Client: The target is a glyoxalase/bleomycin resistance/extradiol dioxygenase family protein from Staphylococcaceae.

Target sequence: MFNVIPYFNYQNTLQALEFYETKLGATNVQKVMGDSEMFKDMPEEYKMPEEVAKNFVMNASFTLLDKTFMASDTWGNRDINNEGAQVCFIFDGNDEEAVNRVKDLFQKAELAGCKIPMPLGPTEWTNLYGSFTDPFGVSWMASAE

Starting antibody Fv, with heavy (HC) and light (LC) chains each numbered sequentially: VH: QVQLVQSGAEVKKPGSSVKVSCKASGYTIRRYVIHWVRQAPGQGLEWIGYILLAWDMIEYNQKFKDKATITADESTNTAYMELSSLRSEDTAVYYCARLKEEEDYWGQGTLVTVSS VL: DIQMTQSPSTLSASVGDRVTITCSASSSLEEIHWYQQKPGKAPKLLIYTTDELESGVPARFSGSGSGTEFTLTISSLQPDDFATYYCHQDKYIPYTFGQGTKVEVK

Backbone model:
């Protein structure tokens, strides 16, 4: 059996995690930093310098709307382009708790200054749909079924 | 003894570019972070970015991402920072530095003056 | 970005005075560093990891603090100590410095 977990790279994952936790209500934030004790026995040639390692997120996870996401800092000098991939939360439009949680998320995103290409509301195909783009270029969608 | 020696002062016209060099001696730059920091006349210190060759990492302060290009040449043990599309507000002293806890080493600074 | 706000911006003092400089961070930090800079010179690391003196730094310098509030203290100011002092954080990119505190002769 296989599971799928969305995995993001950020230029500054610590900043992204702080935004998600404090502005969007993400929970269960866990981080493995580059200076973690689990790397202490690595050959010195493979260890990142301490001043970088202490701030480099090797792997992180967080929970948003009951789903787990993973993240890490980028390796190498790479630009991050998220234009071609989006996250879509599918939820039961008849579940009042789920509907309220999605509305709350979109309100938090708006208050946090996210771009709102599609305000949360009814469409021709669903009673509740919307999308927002966070400051790191990740697009988040929600669609009732 | 670790030493960072920068290229000399530059006077440039608006719109041009400049490349500042930072030659390291007493160590090999590949496995050490080299930072670039600027100080405009009468102002404080601003971090521009760093390079770490062994990990192919170059990080920028977003303020300078379209202004500065940081590179290094391991064969000459030299780091570089190029400033493009120079404007008068780019006038500053630019430092390279190795900022390790317990041990920091700074270049002598390079004055870049942008004037008509 | 983490803003580092130093107080005061300028301080007039006499030799022998006790000097205290504060640094407030916009977010909690595990540690900060202090630099000393004299006119025409590169900055010099003074205190690292909040309270550890760099080699060769006189014992009259000390650092303390945690969270968002940090302090540099010079117990008895000497002529060599008239300079500008910067706090610095290197936890979050972009790395940032305080605006500086100029300690000048009264």
């Amino acid at each position: 059996m296989f599971n799928v977990i969305p995995y993001f790279n950020y230029q500054n994952t610590l900043q992204a995690l702080e935004f998600y936790e404090t502005k969007l209500g993400a929970t269960n934030v866990q981080k493995v930093m580059g200076d973690s004790e689990m790397f202490k026995d690595m050959p010195e040639e493979y260890k990142m310098p301490e001043e970088v390692a202490k701030n480099f997120v090797m792997n992180a996870s967080f929970t948003l709307l009951d789903k787990t996401f993973m993240a890490s800092d980028t390796w190498g000098n790479r630009d991050i382009n998220n234009e071609g991939a989006q996250v879509c939360f599918i939820f039961d439009g008849n579940d009042e708790e789920a509907v309220n949680r999605v509305k709350d998320l979109f309100q938090k995103a708006e208050l946090a200054g996210c771009k709102i290409p599609m305000p949360l509301g009814p469409t021709e195909w669903t009673n509740l749909y919307g999308s927002f783009t966070d400051p790191f270029g990740v697009s988040w969608m929600a669609s009732a079924e | 003894q670790v030493q960072l020696v920068q290229s000399g002062a530059e006077v440039k016209k608006p719109g041009s570019s400049v490349k500042v060099s930072c030659k390291a001696s007493g160590y090999t730059i590949r496995r050490y972070v080299i930072h670039w920091v600027r100080q405009a006349p009468g102002q404080g210190l601003e971090w521009i970015g760093y390079i770490l060759l062994a990990w192919d990492m170059i990080e920028y302060n977003q303020k300078f991402k379209d202004k500065a290009t940081i590179t290094a040449d391991e064969s000459t043990n030299t780091a570089y920072m190029e400033l493009s599309s120079l404007r008068s507000e780019d006038t500053a002293v630019y430092y390279c530095a190795r900022l390790k806890e317990e041990e920091d080493y700074w270049g002598q600074g390079t004055l870049v003056t942008v004037s008509s | 970005d983490i803003q580092m706000t130093q107080s005061p911006s300028t301080l007039s003092a006499s030799v022998g005075d006790r000097v205290t400089i504060t640094c407030s961070a916009s977010s909690s930090l595990e540690e900060i560093h202090w630099y000393q800079q004299k006119p025409g010179k590169a900055p010099k690391l003074l205190i690292y990891t909040t309270d550890e003196l760099e080699s060769g730094v006189p014992a009259r310098f000390s650092g303390s603090g945690s969270g968002t509030e940090f302090t540099l203290t010079i117990s008895s100011l000497q002529p060599d100590d008239f300079a500008t002092y910067y706090c610095h954080q290197d936890k979050y990119i972009p790395y940032t410095f305080g605006q500086g505190t100029k300690v000048e002769v009264k």

Consultant: None of these binders has been made or tested, so every structure and outcome is a prediction.

Client: HC Glu59 grazes target Gln11, and the LC Lys91 backbone hydrogen-bonds to target Asn55. Does HC E59Y + LC K91H make a better or worse binder?

Consultant: Neither; predicted binding stays comparable. HC Tyr59 only brushes the target and LC His91 still bonds to Asn55, so little seems gained. The starting design remains the current lead.

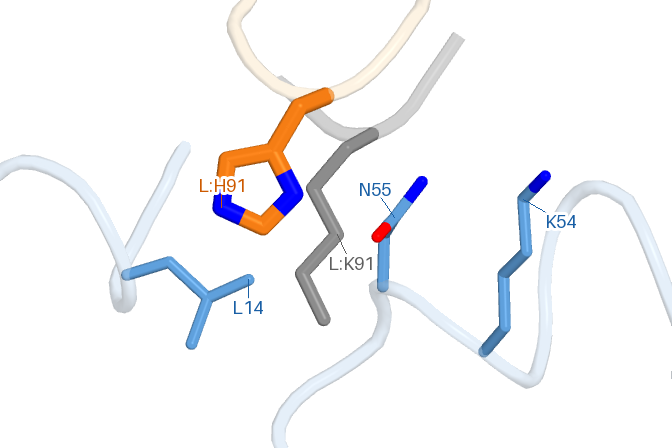
LC K91H beside target Leu14, Lys54 and Asn55, with the old side chain gray, the new one orange and the target blue. Each close-up shows one of several predicted models, with close polar atoms joined by dashes; the text follows the consensus of the predictions, so the two can differ.

Client: LC Glu31 forms a salt bridge with target Lys54, and LC Tyr92 rests against target Leu14. Is LC E31Y + Y92S an upgrade?

Consultant: No, it is a predicted sideways move. LC Tyr31 hydrogen-bonds to Lys54, while LC Ser92 has no lasting contact. Neither original contact appears essential.

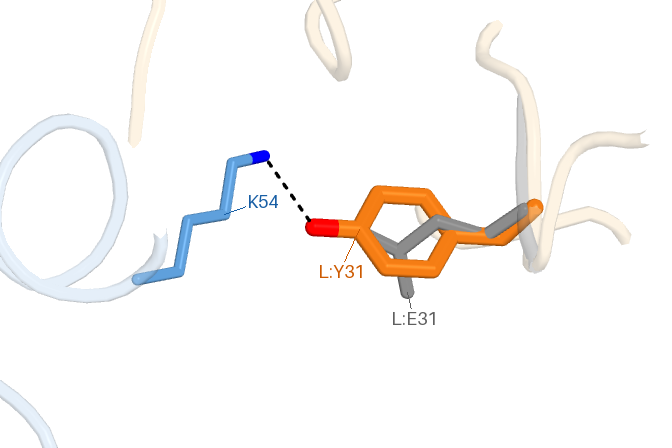
LC E31Y near target Lys54, with the old binder superimposed on the new pose.

Client: LC Asp90 also pairs with target Lys54, and its backbone bonds to target Asn55. How does LC D90F affect the favourability of binding?

Consultant: It is about unaffected in the model. Phenylalanine cannot form a salt bridge, but this candidate's pose is too uncertain to explain the tolerance.

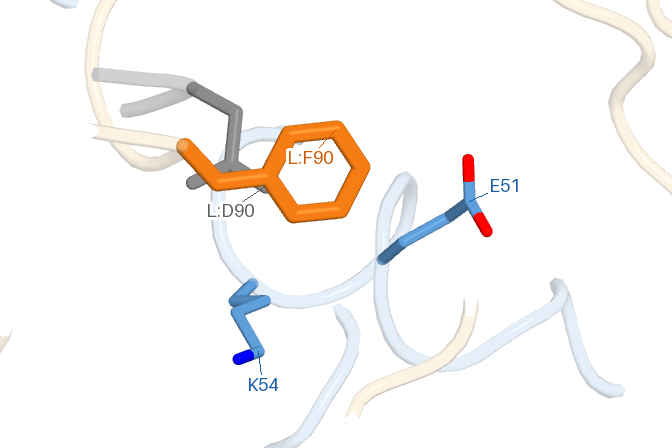
LC D90F near target Glu51 and Lys54.

Client: HC Trp55, in CDR-H2, lies against target Tyr46, Lys47, Met48, Pro49 and Trp75; LC Ile32 has no stable contact. What would you expect from HC W55F + LC I32V?

Consultant: Expect stronger binding, probably; this becomes the current lead. HC Phe55 keeps those contacts except Pro49, LC Val32 stays off the target, and HC Arg31 gains a hydrogen bond to the target Lys47 backbone. The smaller ring may fit better, though either mutation could be responsible.

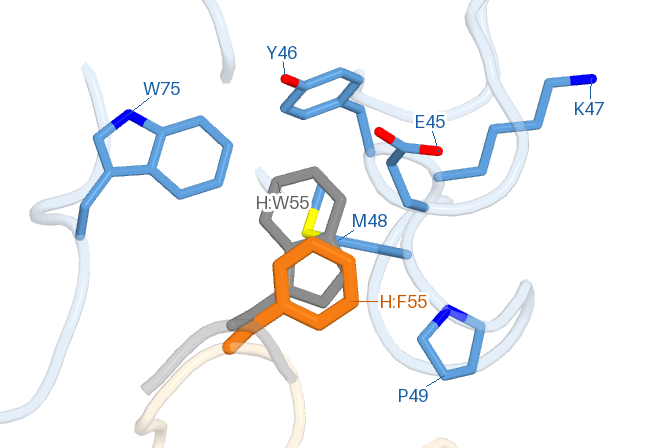
HC W55F among target Tyr46, Lys47, Met48, Pro49 and Trp75.

Client: HC Lys100, in CDR-H3, just reaches target Glu51. Is my colleague right that HC K100I binds more poorly than the current lead?

Consultant: No, predicted binding is comparable. The isoleucine is equally peripheral. HC His35 loses its hydrogen bond to Glu51, apparently at little cost.

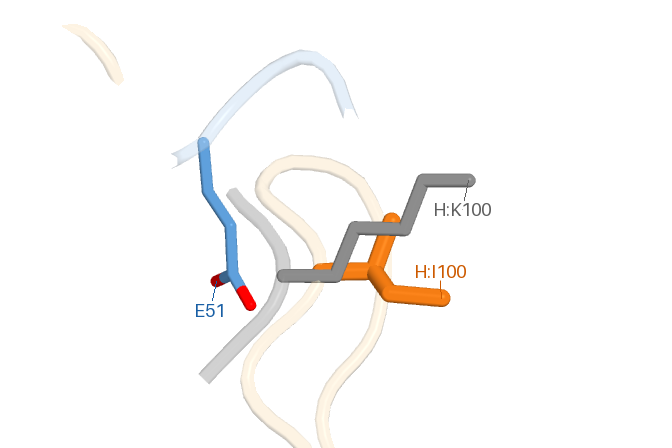
HC K100I near target Glu51.

Client: Back to LC Asp90, which contacts target Lys54 and Asn55. Is the binder better or worse with LC D90Q?

Consultant: Neither, by prediction. Glutamine keeps the backbone bond to Asn55 and gives up the salt bridge, suggesting that this charge is dispensable here.

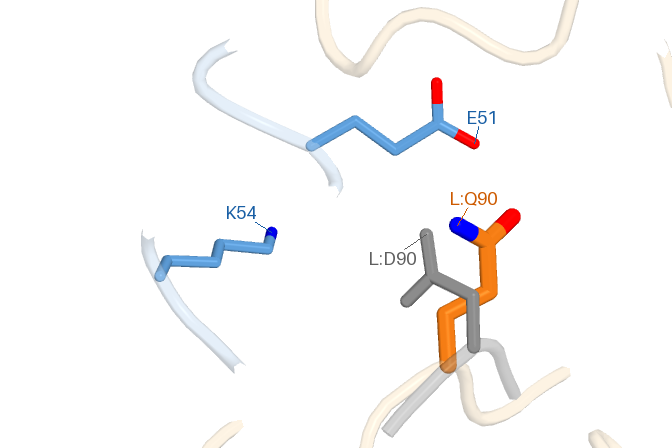
LC D90Q near target Glu51 and Lys54.

Client: HC Arg31, in CDR-H1, bonds to the backbone of target Glu44 and Lys47 and leans on Glu45, while LC Asp90 pairs with target Lys54. Is HC R31Y + LC D90I an upgrade?

Consultant: No, it is a large predicted downgrade, with no reliable pose. Since LC position 90 tolerates other replacements, I suspect losing the arginine, which can donate several hydrogen bonds along this acidic stretch. The pairing leaves that unproven.

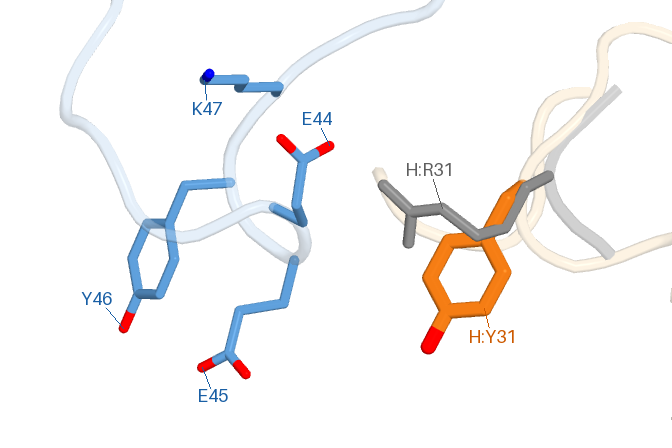
HC R31Y beside target Glu44, Glu45, Tyr46 and Lys47.

Client: HC Leu52 sits against target Pro49. What does HC L52E do to the favourability of binding?

Consultant: It falls sharply in the model, and the pose is uncertain. A charged carboxylate is probably a poor substitute for leucine against proline's nonpolar ring.

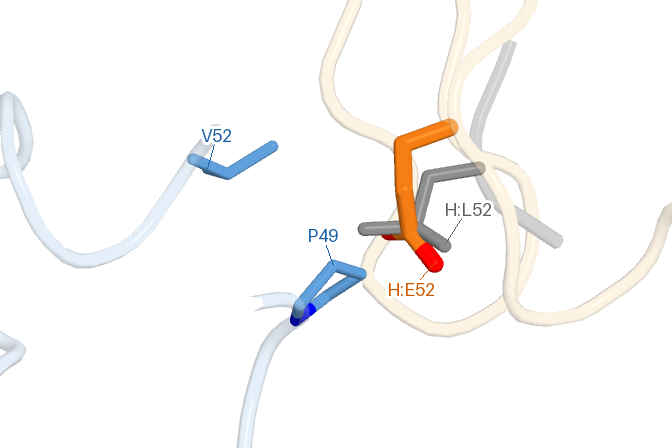
HC L52E near target Pro49 and Val52.

Client: In the current lead, LC Lys91 of CDR-L3 only skims target Leu14 and Asn55. What should I expect from LC K91Y?

Consultant: Expect much stronger binding; this is now the current lead. Tyrosine packs against target Leu14, Lys54 and Asn55, and its backbone bonds to Asn55. LC Tyr95 also gains a bond to Asn55, as LC Asp90 loses one. The broad ring probably covers a surface that flexible lysine leaves exposed.

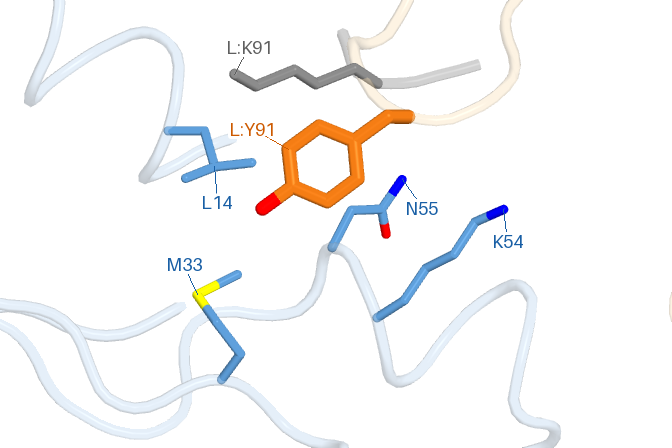
LC K91Y among target Leu14, Met33, Lys54 and Asn55.

Client: HC Phe55 lies along target Tyr46 to Pro49, and HC Ile58 grazes target Asn77. My colleague thinks HC F55W + I58N binds more poorly. Is that true?

Consultant: Yes, the predicted loss is large. HC Trp55 trades target Pro49 for Trp75, HC Asn58 hydrogen-bonds to Asn77, and HC Val33 picks up Pro49. These contacts do not explain the drop, and either mutation could cause it.

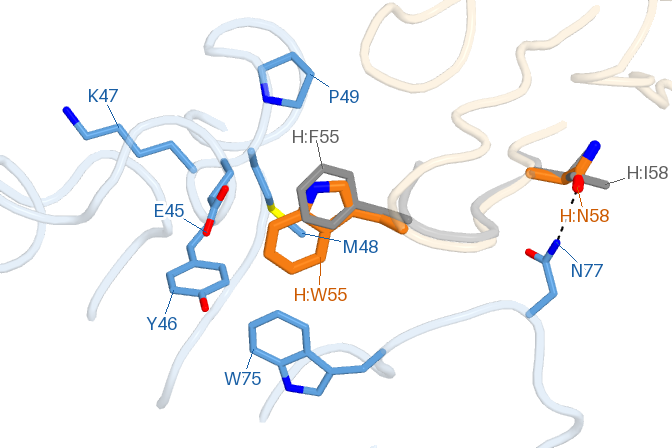
HC F55W + I58N with target Tyr46 to Pro49, Trp75 and Asn77.

Client: HC Leu52 meets target Pro49, and LC Ile93 brushes target Asn12 and Asn55. Does HC L52A + LC I93K give a better or worse binder?

Consultant: A far worse one, by prediction, with no trustworthy pose. Alanine may be too short to cover Pro49, echoing the result with glutamate, but this candidate cannot separate the two mutations.

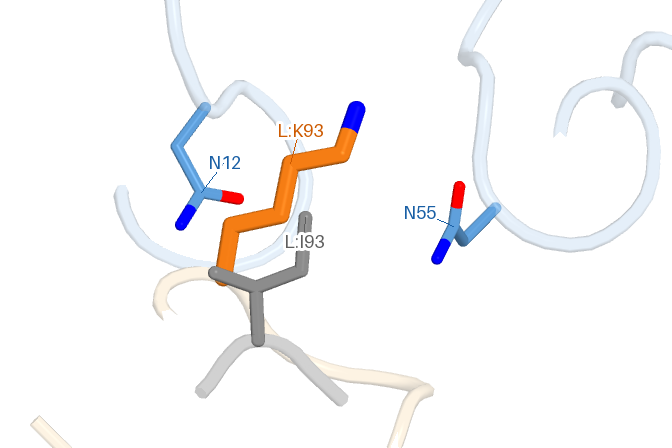
LC I93K near target Asn12 and Asn55.

Client: LC Tyr95 hydrogen-bonds to target Asn55. Is LC Y95L an upgrade on the current lead?

Consultant: No, it is a predicted downgrade. Leucine, shorter and without a hydroxyl, makes no consistent contact. The lost bond probably matters, even though HC Arg31 gains one to the target Glu45 backbone.

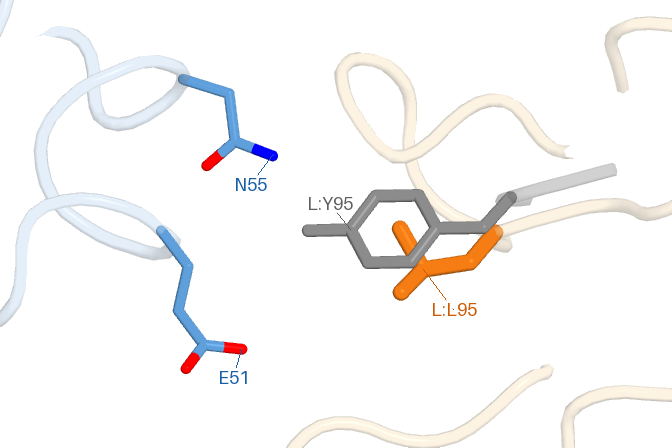
LC Y95L near target Glu51 and Asn55.

Client: HC Phe55 covers target Tyr46 to Pro49, and HC Asp56 bonds backbone to backbone with target Asn77. How does favourability respond to HC F55W + D56Y?

Consultant: The computed favourability drops steeply. Tryptophan again swaps target Pro49 for Trp75, and HC Tyr56 bonds to the target Gly76 backbone instead. HC Arg31 gains the Glu45 bond, but LC Tyr91 leaves target Lys54. Both candidates restoring tryptophan fare badly, hinting that it is too bulky, though neither isolates it.

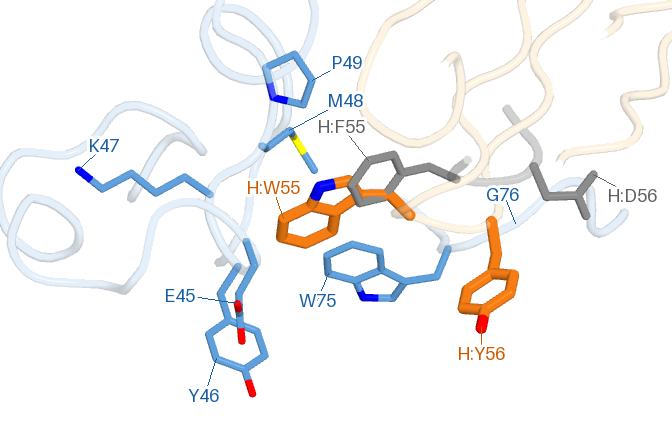
HC F55W + D56Y with target Tyr46 to Pro49, Trp75 and Gly76.

Client: LC Tyr91 lies against target Leu14, Lys54 and Asn55. What would you expect from LC Y91H?

Consultant: Much weaker binding is likely. Histidine hydrogen-bonds to Asn55, and LC Asp90 regains its backbone bond there, but the packing disappears. That suggests the larger ring's coverage matters more than extra hydrogen bonds.

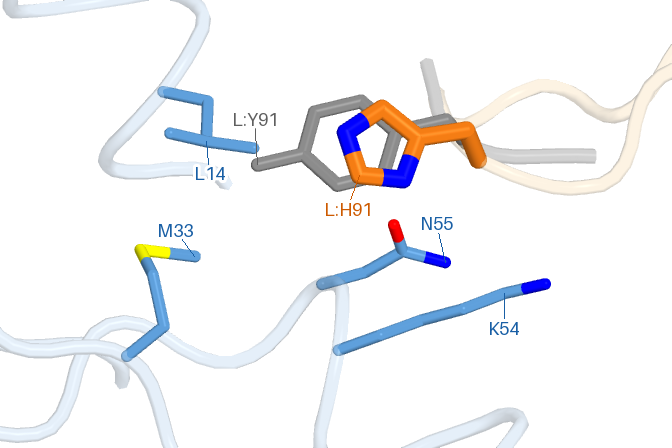
LC Y91H among target Leu14, Met33, Lys54 and Asn55.

Client: LC Glu31 has its salt bridge to target Lys54, and LC Ile93 lightly touches target Asn12 and Asn55. Does LC E31D + I93K bind more poorly, as my colleague thinks?

Consultant: No, it is predicted to bind more strongly and becomes the current lead. LC Asp31 loses the bridge, LC Lys93 stays marginal, and HC Arg31 adds a bond to the target Glu45 backbone. That bond also appears in weaker candidates, so the gain is unexplained. The lysine's presence here does point to HC L52A as the cause of the earlier loss.

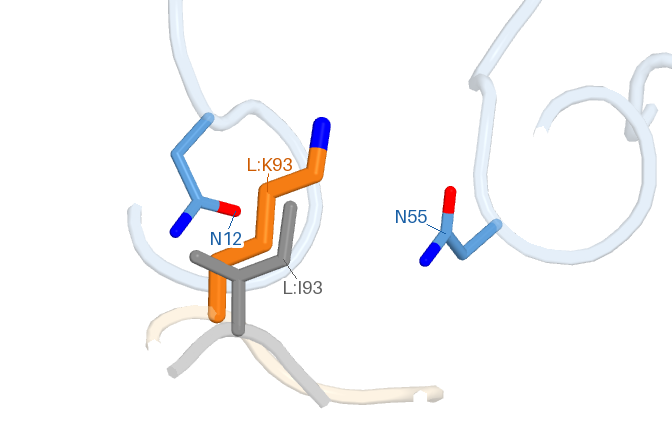
LC I93K beside target Asn12 and Asn55.

Client: HC Ile58 rests on target Asn77, and LC Asp90 pairs with target Lys54. Is HC I58T + LC D90T a better or worse binder?

Consultant: Much worse, in the model. HC Thr58 hydrogen-bonds to Asn77 and LC Thr90 to Lys54 and Asn55, but LC Tyr91 loses its packing on Lys54. New polar contacts may not repay lost packing, though the blame cannot be assigned to either mutation.

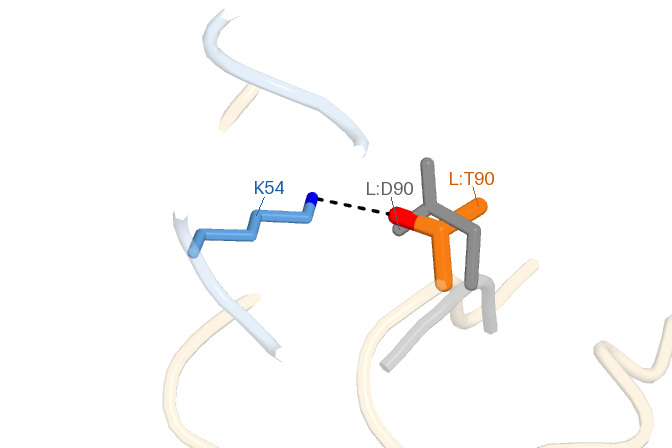
LC D90T near target Lys54.

Client: Which design comes out best?

Consultant: The one carrying HC W55F and LC E31D + I32V + K91Y + I93K. It is predicted to bind far better than the start, with a confidently modelled interface.

Final sequence: VH: QVQLVQSGAEVKKPGSSVKVSCKASGYTIRRYVIHWVRQAPGQGLEWIGYILLAFDMIEYNQKFKDKATITADESTNTAYMELSSLRSEDTAVYYCARLKEEEDYWGQGTLVTVSS VL: DIQMTQSPSTLSASVGDRVTITCSASSSLEDVHWYQQKPGKAPKLLIYTTDELESGVPARFSGSGSGTEFTLTISSLQPDDFATYYCHQDYYKPYTFGQGTKVEVK

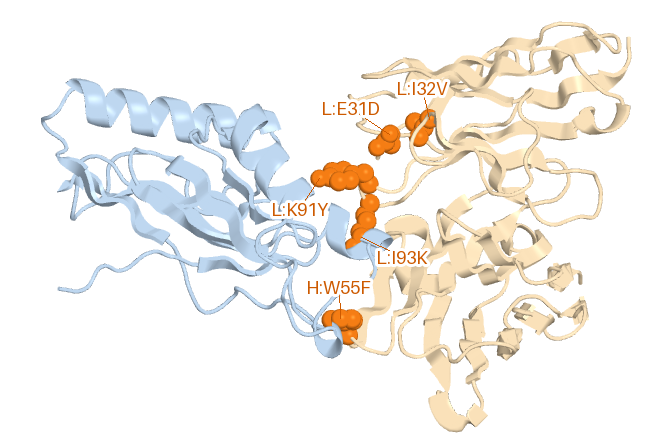
The final complex, with the target pale blue, the binder pale orange and side chains that differ from the start as orange spheres.

Client: What does this target want from a binder?

Consultant: The predictions most clearly favor tyrosine at LC 91, covering target Leu14, Lys54 and Asn55, with LC Tyr95 hydrogen-bonding to Asn55 and hydrophobic HC Leu52 against target Pro49. Less certainly, they favor HC Arg31 bonding to the backbone of target Glu44, Glu45 and Lys47, phenylalanine over tryptophan at HC 55, and nonpolar HC Ile58 against target Asn77.

Individual salt bridges to target Lys54 look negotiable. Avoid a charged or tiny side chain at HC 52, and avoid trading packing for hydrogen bonds, especially at LC 91.